The starting design is a nanobody (VHH) modelled against a bacterial nuclear transport factor 2 family protein. All structures described here, and all gains, losses and ties in binding, are computed rather than measured.

Target: MTEQDVQDWLDAYGQAWVEGDADQAAALFSDIATYRETPFDDAMRGRGEIREYWQKNAADAQIDVEFSSQVWAVNDDTAIAGWQACFTRKASRTRVELDGTFKLVFSGGSGTLLCMRLEEWWHIRES

Starting design: EVQLQASGGGLVQPGGSLRLSCAASGIRLDKYRMSWYRQAPGKQREVVATIGGPMFINYQDSVEGRFTISRDMAKNTVYLQMNSLKPEDTAVYFCNARDSSNPRDEYWGQGTQVTVSS

Here is the predicted structure of the unmutated complex.
């Protein structure tokens, strides 16, 4: 797994967010993936939970989404990346700014790269 | 010392609007899951809306589409915009902060009364 493979995956992740497409987002994960927004909360498990979360909290709730990312390290099937995002919440019209780090574990093998585990750390501003 | 100061309640007619504020001190909003609860006379306290993490927001079904939770981290304040108010929204509203990593690290504000009647 190369840095470019991970960057391509992150670009697809960002595009799904920008377009508000929860199906595109869920397709980036294996069917048994885990997704943690904080290390302390229970993970979302499987594509279904990830899709529903993204549909309700991203696709249906946000506009004017921007995303960028940078791969920092790749070791075997694990990657560490920095990312930045901002969006406007439709209901409150508040602007959210995020600067964070992903730990990503991918499934091995040939073909399409699927994320098995996403963990994130972030700082946030909202006003 | 942690304080959550809820305000903005009042008497309104059905269909009216109110905005509740919860000014926090002693905690940072980005480290806590923030919620509004309400308690009607003779009823159990129930969660109305929650905001946390990078994008998590959840509403009780009966208020979704009418109520909007938001936060302003520069002012360390959480809001509840309540539109299209109904008599069944009459309750004391409470602000709550809960650390997801330590559930015993939980704080409550004093309530603010919301009354919806003609």

Numbering is sequential along each chain and follows no antibody scheme. The binder sits largely on its CDR2 loop. Its P54 rests against target E37, L98 and W122, and its M55 lies among target Y53, N57, A58 and F87. Binder M55 and I57 make backbone hydrogen bonds to target R89 and N57, respectively, and binder N58 hydrogen-bonds to target K56.

The framework extends the interface: T68 meets target A91 and S92, while R71, D72 and M73 lie along the target strand from I124 to S127. In CDR1, R33 forms a salt bridge with target D41, and in CDR3, S101 touches target F40.

## Round 1: K31R/S101A

Binder K31 in CDR1 has no steady target contact, while S101 rests on target F40. K31R/S101A is expected to raise affinity, and the variant becomes the incumbent, the design on which further replacements are made.

R31 also lacks a steady partner, and A101 keeps the contact with target F40. Alanine may suit that aromatic ring better than polar serine, but neither replacement is tested alone.

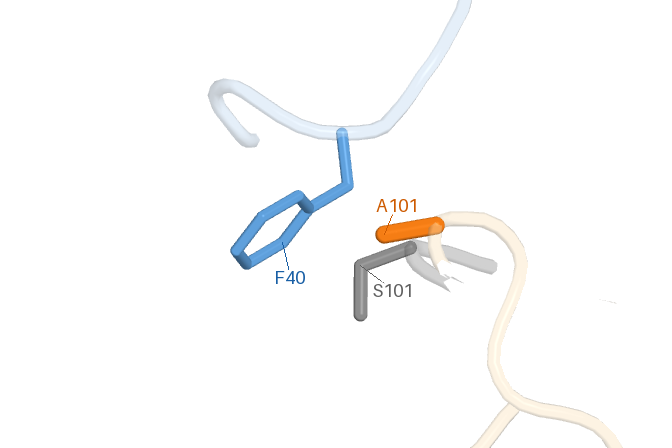
Binder S101A beside target F40, with the old side chain in gray, the new one in orange and the target residue in blue. The close-ups each come from a single predicted structure, whose polar contacts are dashed; the text counts only contacts that most of the models share.

## Round 2: I51W

Binder I51 in CDR2 only grazes target R89 and E126. If I51W is made, the binder is predicted to bind far worse, so the incumbent stays.

The variant cannot be placed confidently on the target. Such faint contacts do not explain the loss; the bulky indole may instead disturb the shape of CDR2.

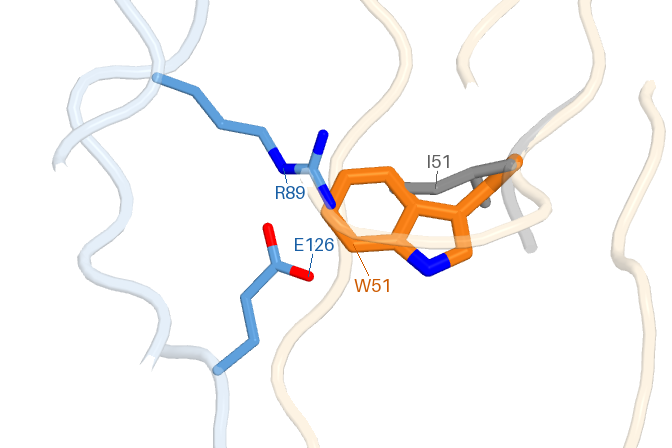
Binder I51W laid onto the earlier design's pose, with target R89 and E126.

## Round 3: I51T

I51T puts a smaller, polar side chain at the same binder position, on the fringe of target R89 and E126. If tested, it should come out far behind the incumbent, which is retained.

No reliable pose emerges. Since both a larger and a smaller residue fare badly, the loop may depend on isoleucine's particular shape and nonpolar character.

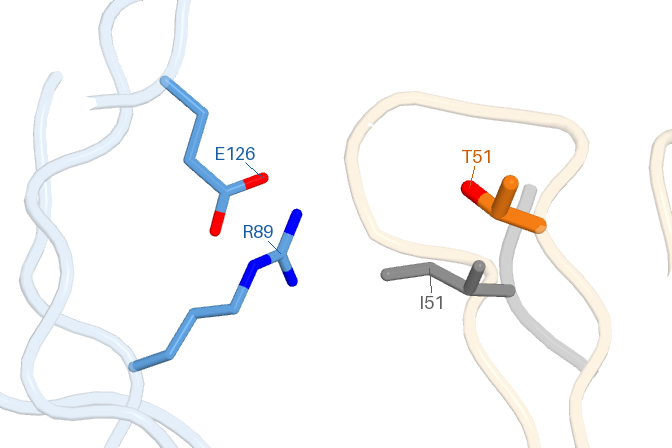
Binder I51T with target R89 and E126.

## Round 4: R33Y/N58H

Binder R33 forms the salt bridge with target D41, and binder N58 the hydrogen bond to target K56. Computed binding for R33Y/N58H is much weaker, and neither replacement is kept.

The binding arrangement becomes uncertain. Disturbing either polar contact could be responsible, and this round cannot separate them.

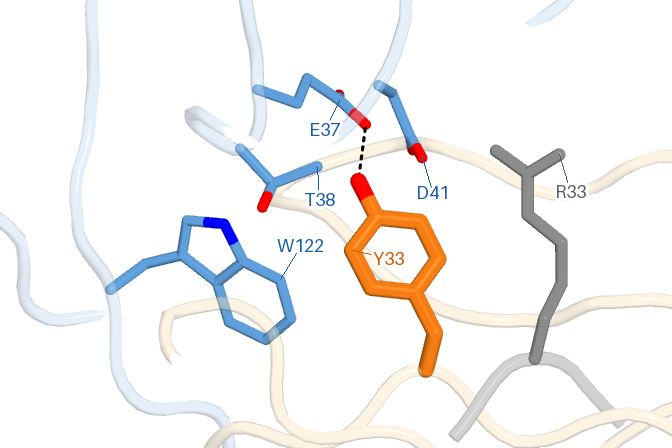
Binder R33Y with target E37, T38, D41 and W122.

## Round 5: D30E/I51V

Binder D30 in CDR1 brushes target W122 and I124, as binder I51 does target R89 and E126. D30E/I51V is expected to lower affinity sharply, leaving the incumbent in place.

Both changes are conservative, yet the model finds no dependable placement. Even valine may be too small for position 51, although the longer acid at position 30 could also contribute.

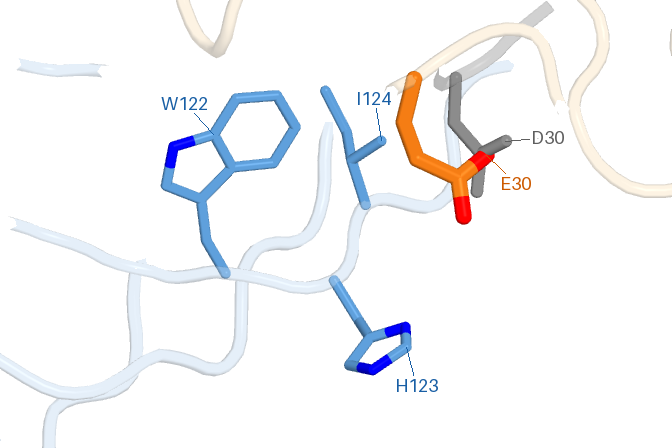
Binder D30E with target W122, H123 and I124.

## Round 6: I51W/S100G

Binder I51 makes marginal contact with target R89 and E126, and S100 in CDR3 with target F40 and D41. If I51W/S100G is made, predicted binding is far worse, and the pair is dropped.

The pose is unresolved. I51W alone produces a large loss, so this result says little about glycine except that it offers no rescue.

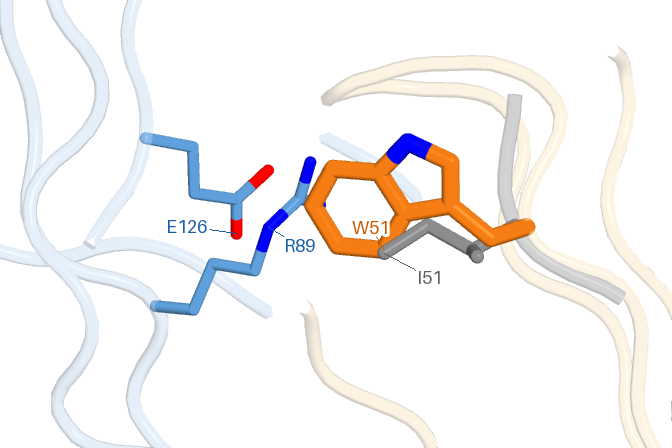
Binder I51W overlaid on the earlier design's pose, near target R89 and E126.

## Round 7: I51E/F56L

Within CDR2, I51 lightly touches target R89 and E126, and F56 skims target Y53 and N57. If I51E/F56L is tested, it should fall well behind the incumbent, which stands.

No trustworthy complex is obtained. A charge at position 51 plausibly disrupts nonpolar packing, but the share due to F56L is unknown.

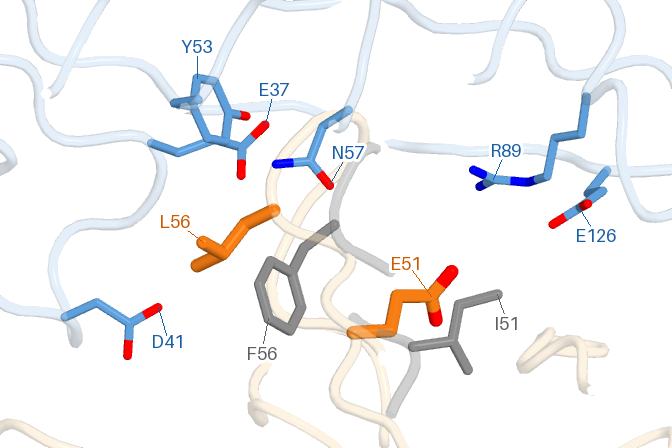
Binder I51E/F56L with target E37, D41, Y53, N57, R89 and E126.

## Round 8: R33Y/G53L

Binder R33 pairs with target D41, while G53 in CDR2 scarcely reaches target W122 and I124. The computation for R33Y/G53L gives tighter binding, and both replacements enter the incumbent.

Binder Y33 hydrogen-bonds to target D41 in place of the salt bridge. Binder L53 packs against target W122 and I124, while binder M55 loses contact with target A58. Leucine probably covers nonpolar surface that glycine cannot, though its effect is not isolated. Tyrosine's acceptance here casts suspicion on N58H in round 4.

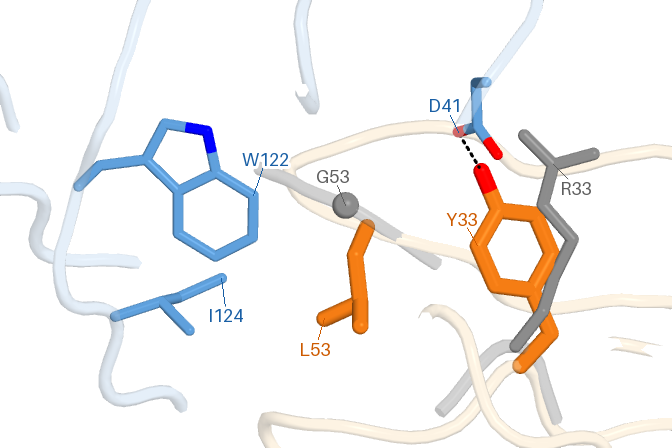
Binder R33Y/G53L with target D41, W122 and I124.

## Round 9: S100M

Binder S100 has only glancing contact with target F40 and D41. S100M is expected to raise affinity greatly and is carried forward.

M100 packs against target W122. Binder L53 leaves that ring and gains contact with target E37 and T38, and binder P54 gains a backbone hydrogen bond to target R89. Methionine's long, flexible, nonpolar side chain likely fits well against the indole, and the adjustments in CDR2 may add to the benefit.

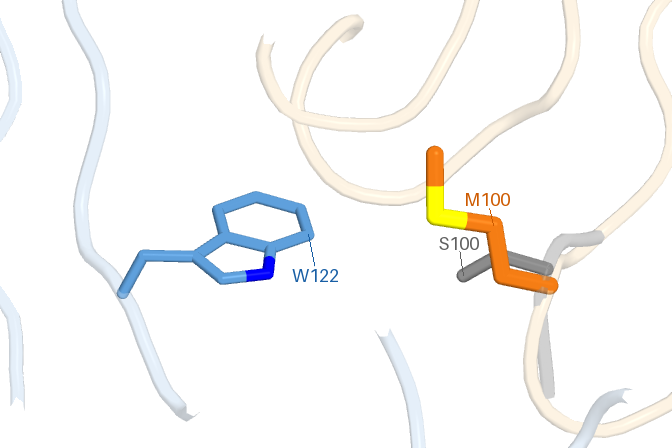
Binder S100M with target W122.

## Round 10: F56P/N58D

Binder F56 grazes target Y53 and N57, and binder N58 hydrogen-bonds to target K56. If F56P/N58D is made, the binder is predicted to bind much more weakly, so the incumbent is unchanged.

The variant has no convincing placement. Aspartate could in principle pair with the target lysine, but proline restricts the backbone and may distort CDR2. Either replacement could be responsible.

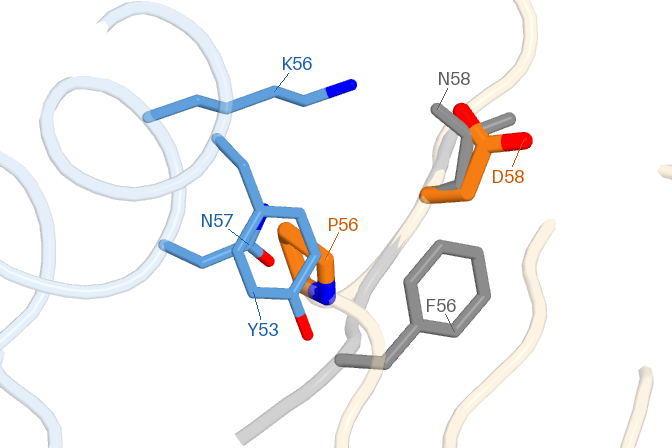
Binder F56P/N58D laid onto the earlier design's pose, with target Y53, K56 and N57.

## Round 11: M55L/A101G

In the incumbent, M55 touches target Y53, N57 and once again A58, and makes a backbone hydrogen bond to target R89. Binder A101 rests on target F40. If M55L/A101G is tested, it should trail the incumbent by a wide margin, and it is not adopted.

L55 contacts target Y53 and F87 but lacks the hydrogen bond, and G101 hardly reaches target F40. Binder L53 regains target W122. Branched leucine may fit poorly where methionine lies, and glycine removes a packing methyl group; both could matter.

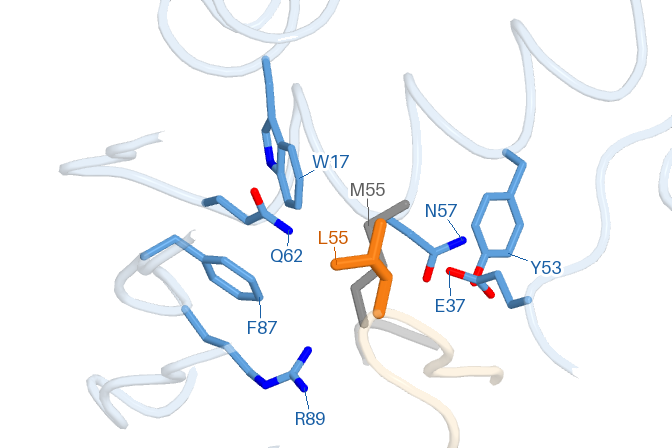
Binder M55L with nearby target residues, including Y53, N57, F87 and R89.

## Round 12: Y33R/L53G

Y33R/L53G restores the starting residues at these positions. Binder Y33 hydrogen-bonds to and lies against target D41, and binder L53 contacts target E37 and T38. Computed binding for the reversal is far weaker, so Y33 and L53 stay.

R33 recovers its salt bridge, but G53 only brushes target W122 and I124. Binder P54 loses its hydrogen bond to target R89, and binder M55 its contact with target N57. The tyrosine and leucine pair thus appears to help seat CDR2.

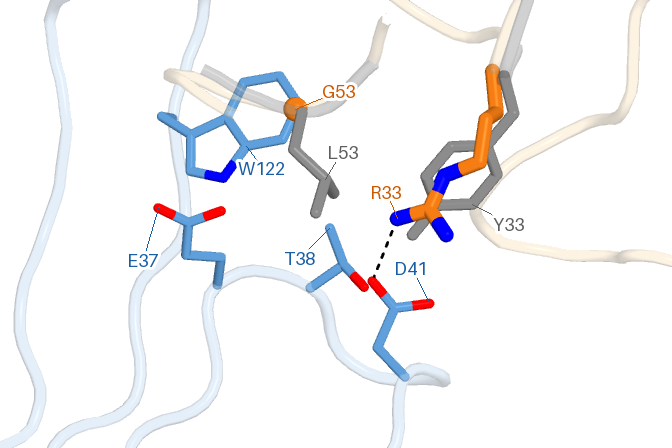
Binder Y33R/L53G with target E37, T38, D41 and W122.

## Round 13: F56Y

Binder F56 lies at the edge of target Y53 and N57. F56Y is expected to leave affinity about the same, and the incumbent keeps phenylalanine.

Y56 makes the same faint contacts, suggesting that its added hydroxyl has room but no useful partner.

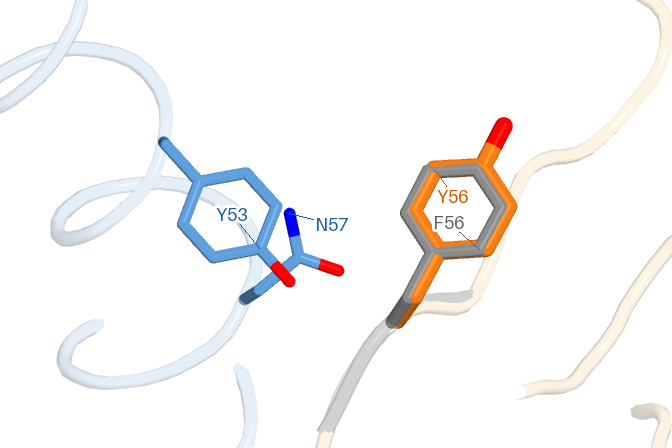
Binder F56Y with target Y53 and N57.

## Round 14: R31F/I51A

Binder R31 has no persistent target partner, and binder I51 just reaches target R89 and E126. If R31F/I51A is made, modelled binding is far worse, and the incumbent holds.

The model cannot settle on a pose. Alanine may leave a cavity beneath CDR2, consistent with the other position 51 variants, although R31F cannot be excluded as a cause.

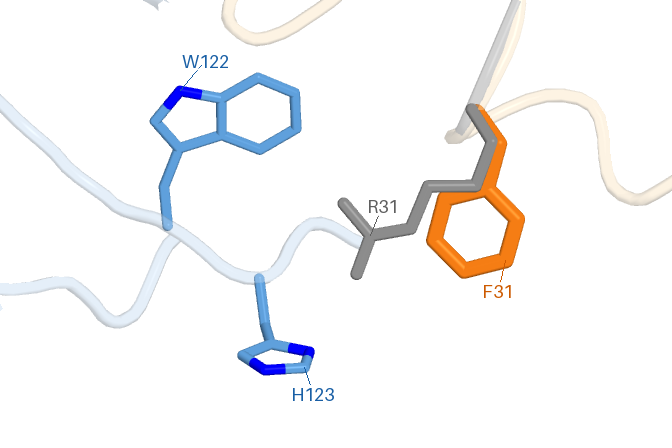
Binder R31F laid onto the earlier design's pose, with target W122 and H123.

## Round 15: R31L/Y33R

Binder R31 makes no lasting target contact, whereas binder Y33 packs against and hydrogen-bonds to target D41. If R31L/Y33R is tested, it should come out far behind the incumbent, and it is set aside.

Without a reliable pose, contacts cannot explain the loss. Arginine at position 33 may be unsuitable alongside binder L53 and M100, or position 31 may favor a polar side chain.

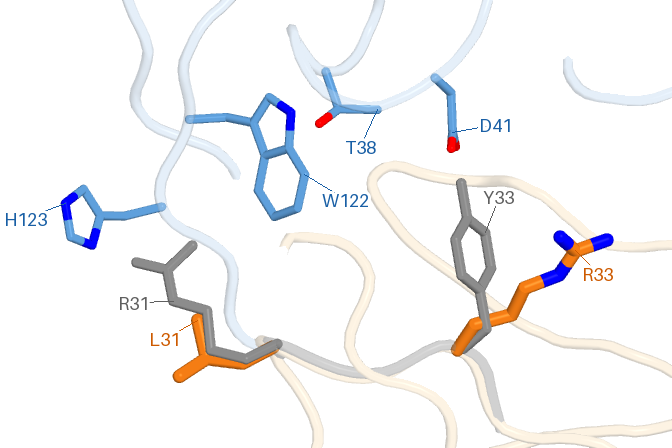
Binder R31L/Y33R with target T38, D41, W122 and H123.

## The final design and what the target favors

The best design is the incumbent from round 9, carrying K31R/R33Y/G53L/S100M/S101A. It is predicted to bind far better than the starting design, and its interface is modelled with confidence.

Final design: EVQLQASGGGLVQPGGSLRLSCAASGIRLDRYYMSWYRQAPGKQREVVATIGLPMFINYQDSVEGRFTISRDMAKNTVYLQMNSLKPEDTAVYFCNARDMANPRDEYWGQGTQVTVSS

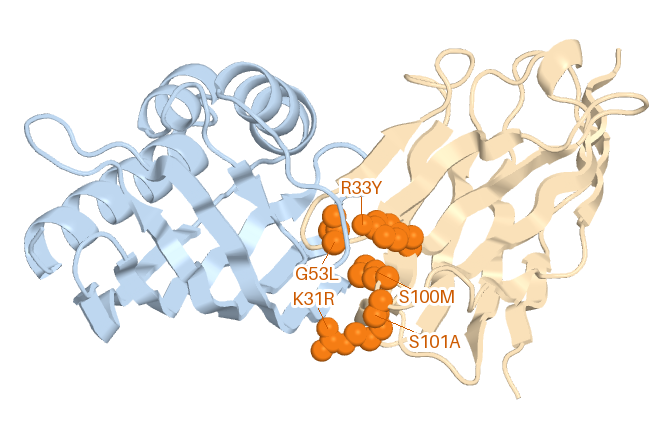
The final complex, with the target in pale blue, the binder in pale orange and side chains that differ from the start as orange spheres.

The predictions favor nonpolar packing around target W122, supported by hydrogen bonds from CDR2. The clearest individual gain is methionine at binder position 100, against that tryptophan. Binder Y33 and L53 are favored as a pair, offering a hydrogen-bonding ring to target D41 and aliphatic bulk to target E37 and T38. A small side chain, binder A101, covers target F40, though its benefit is not separated from that of R31.

In CDR2, the favored design keeps P54 against target L98 and W122, flexible M55 against the helix bearing target Y53, I57 against target R89, and polar N58 bonded to target K56. Framework T68, R71, D72 and M73 complete the interface, with R71 forming a salt bridge and M73 a backbone hydrogen bond to target E126. These framework residues, like binder P54 and I57, are never varied, so their preferences remain unknown.

Above all, the predictions argue against replacing binder I51: despite its slight contact with the target, every variant that changes it fares far worse. Binder position 56 accepts either phenylalanine or tyrosine. Nonaromatic residues there, hydrophobic residues at 31, glutamate at 30, leucine at 55, histidine or aspartate at 58, and glycine at 101 appear only in unfavorable pairs and are best avoided, although their individual effects are unresolved.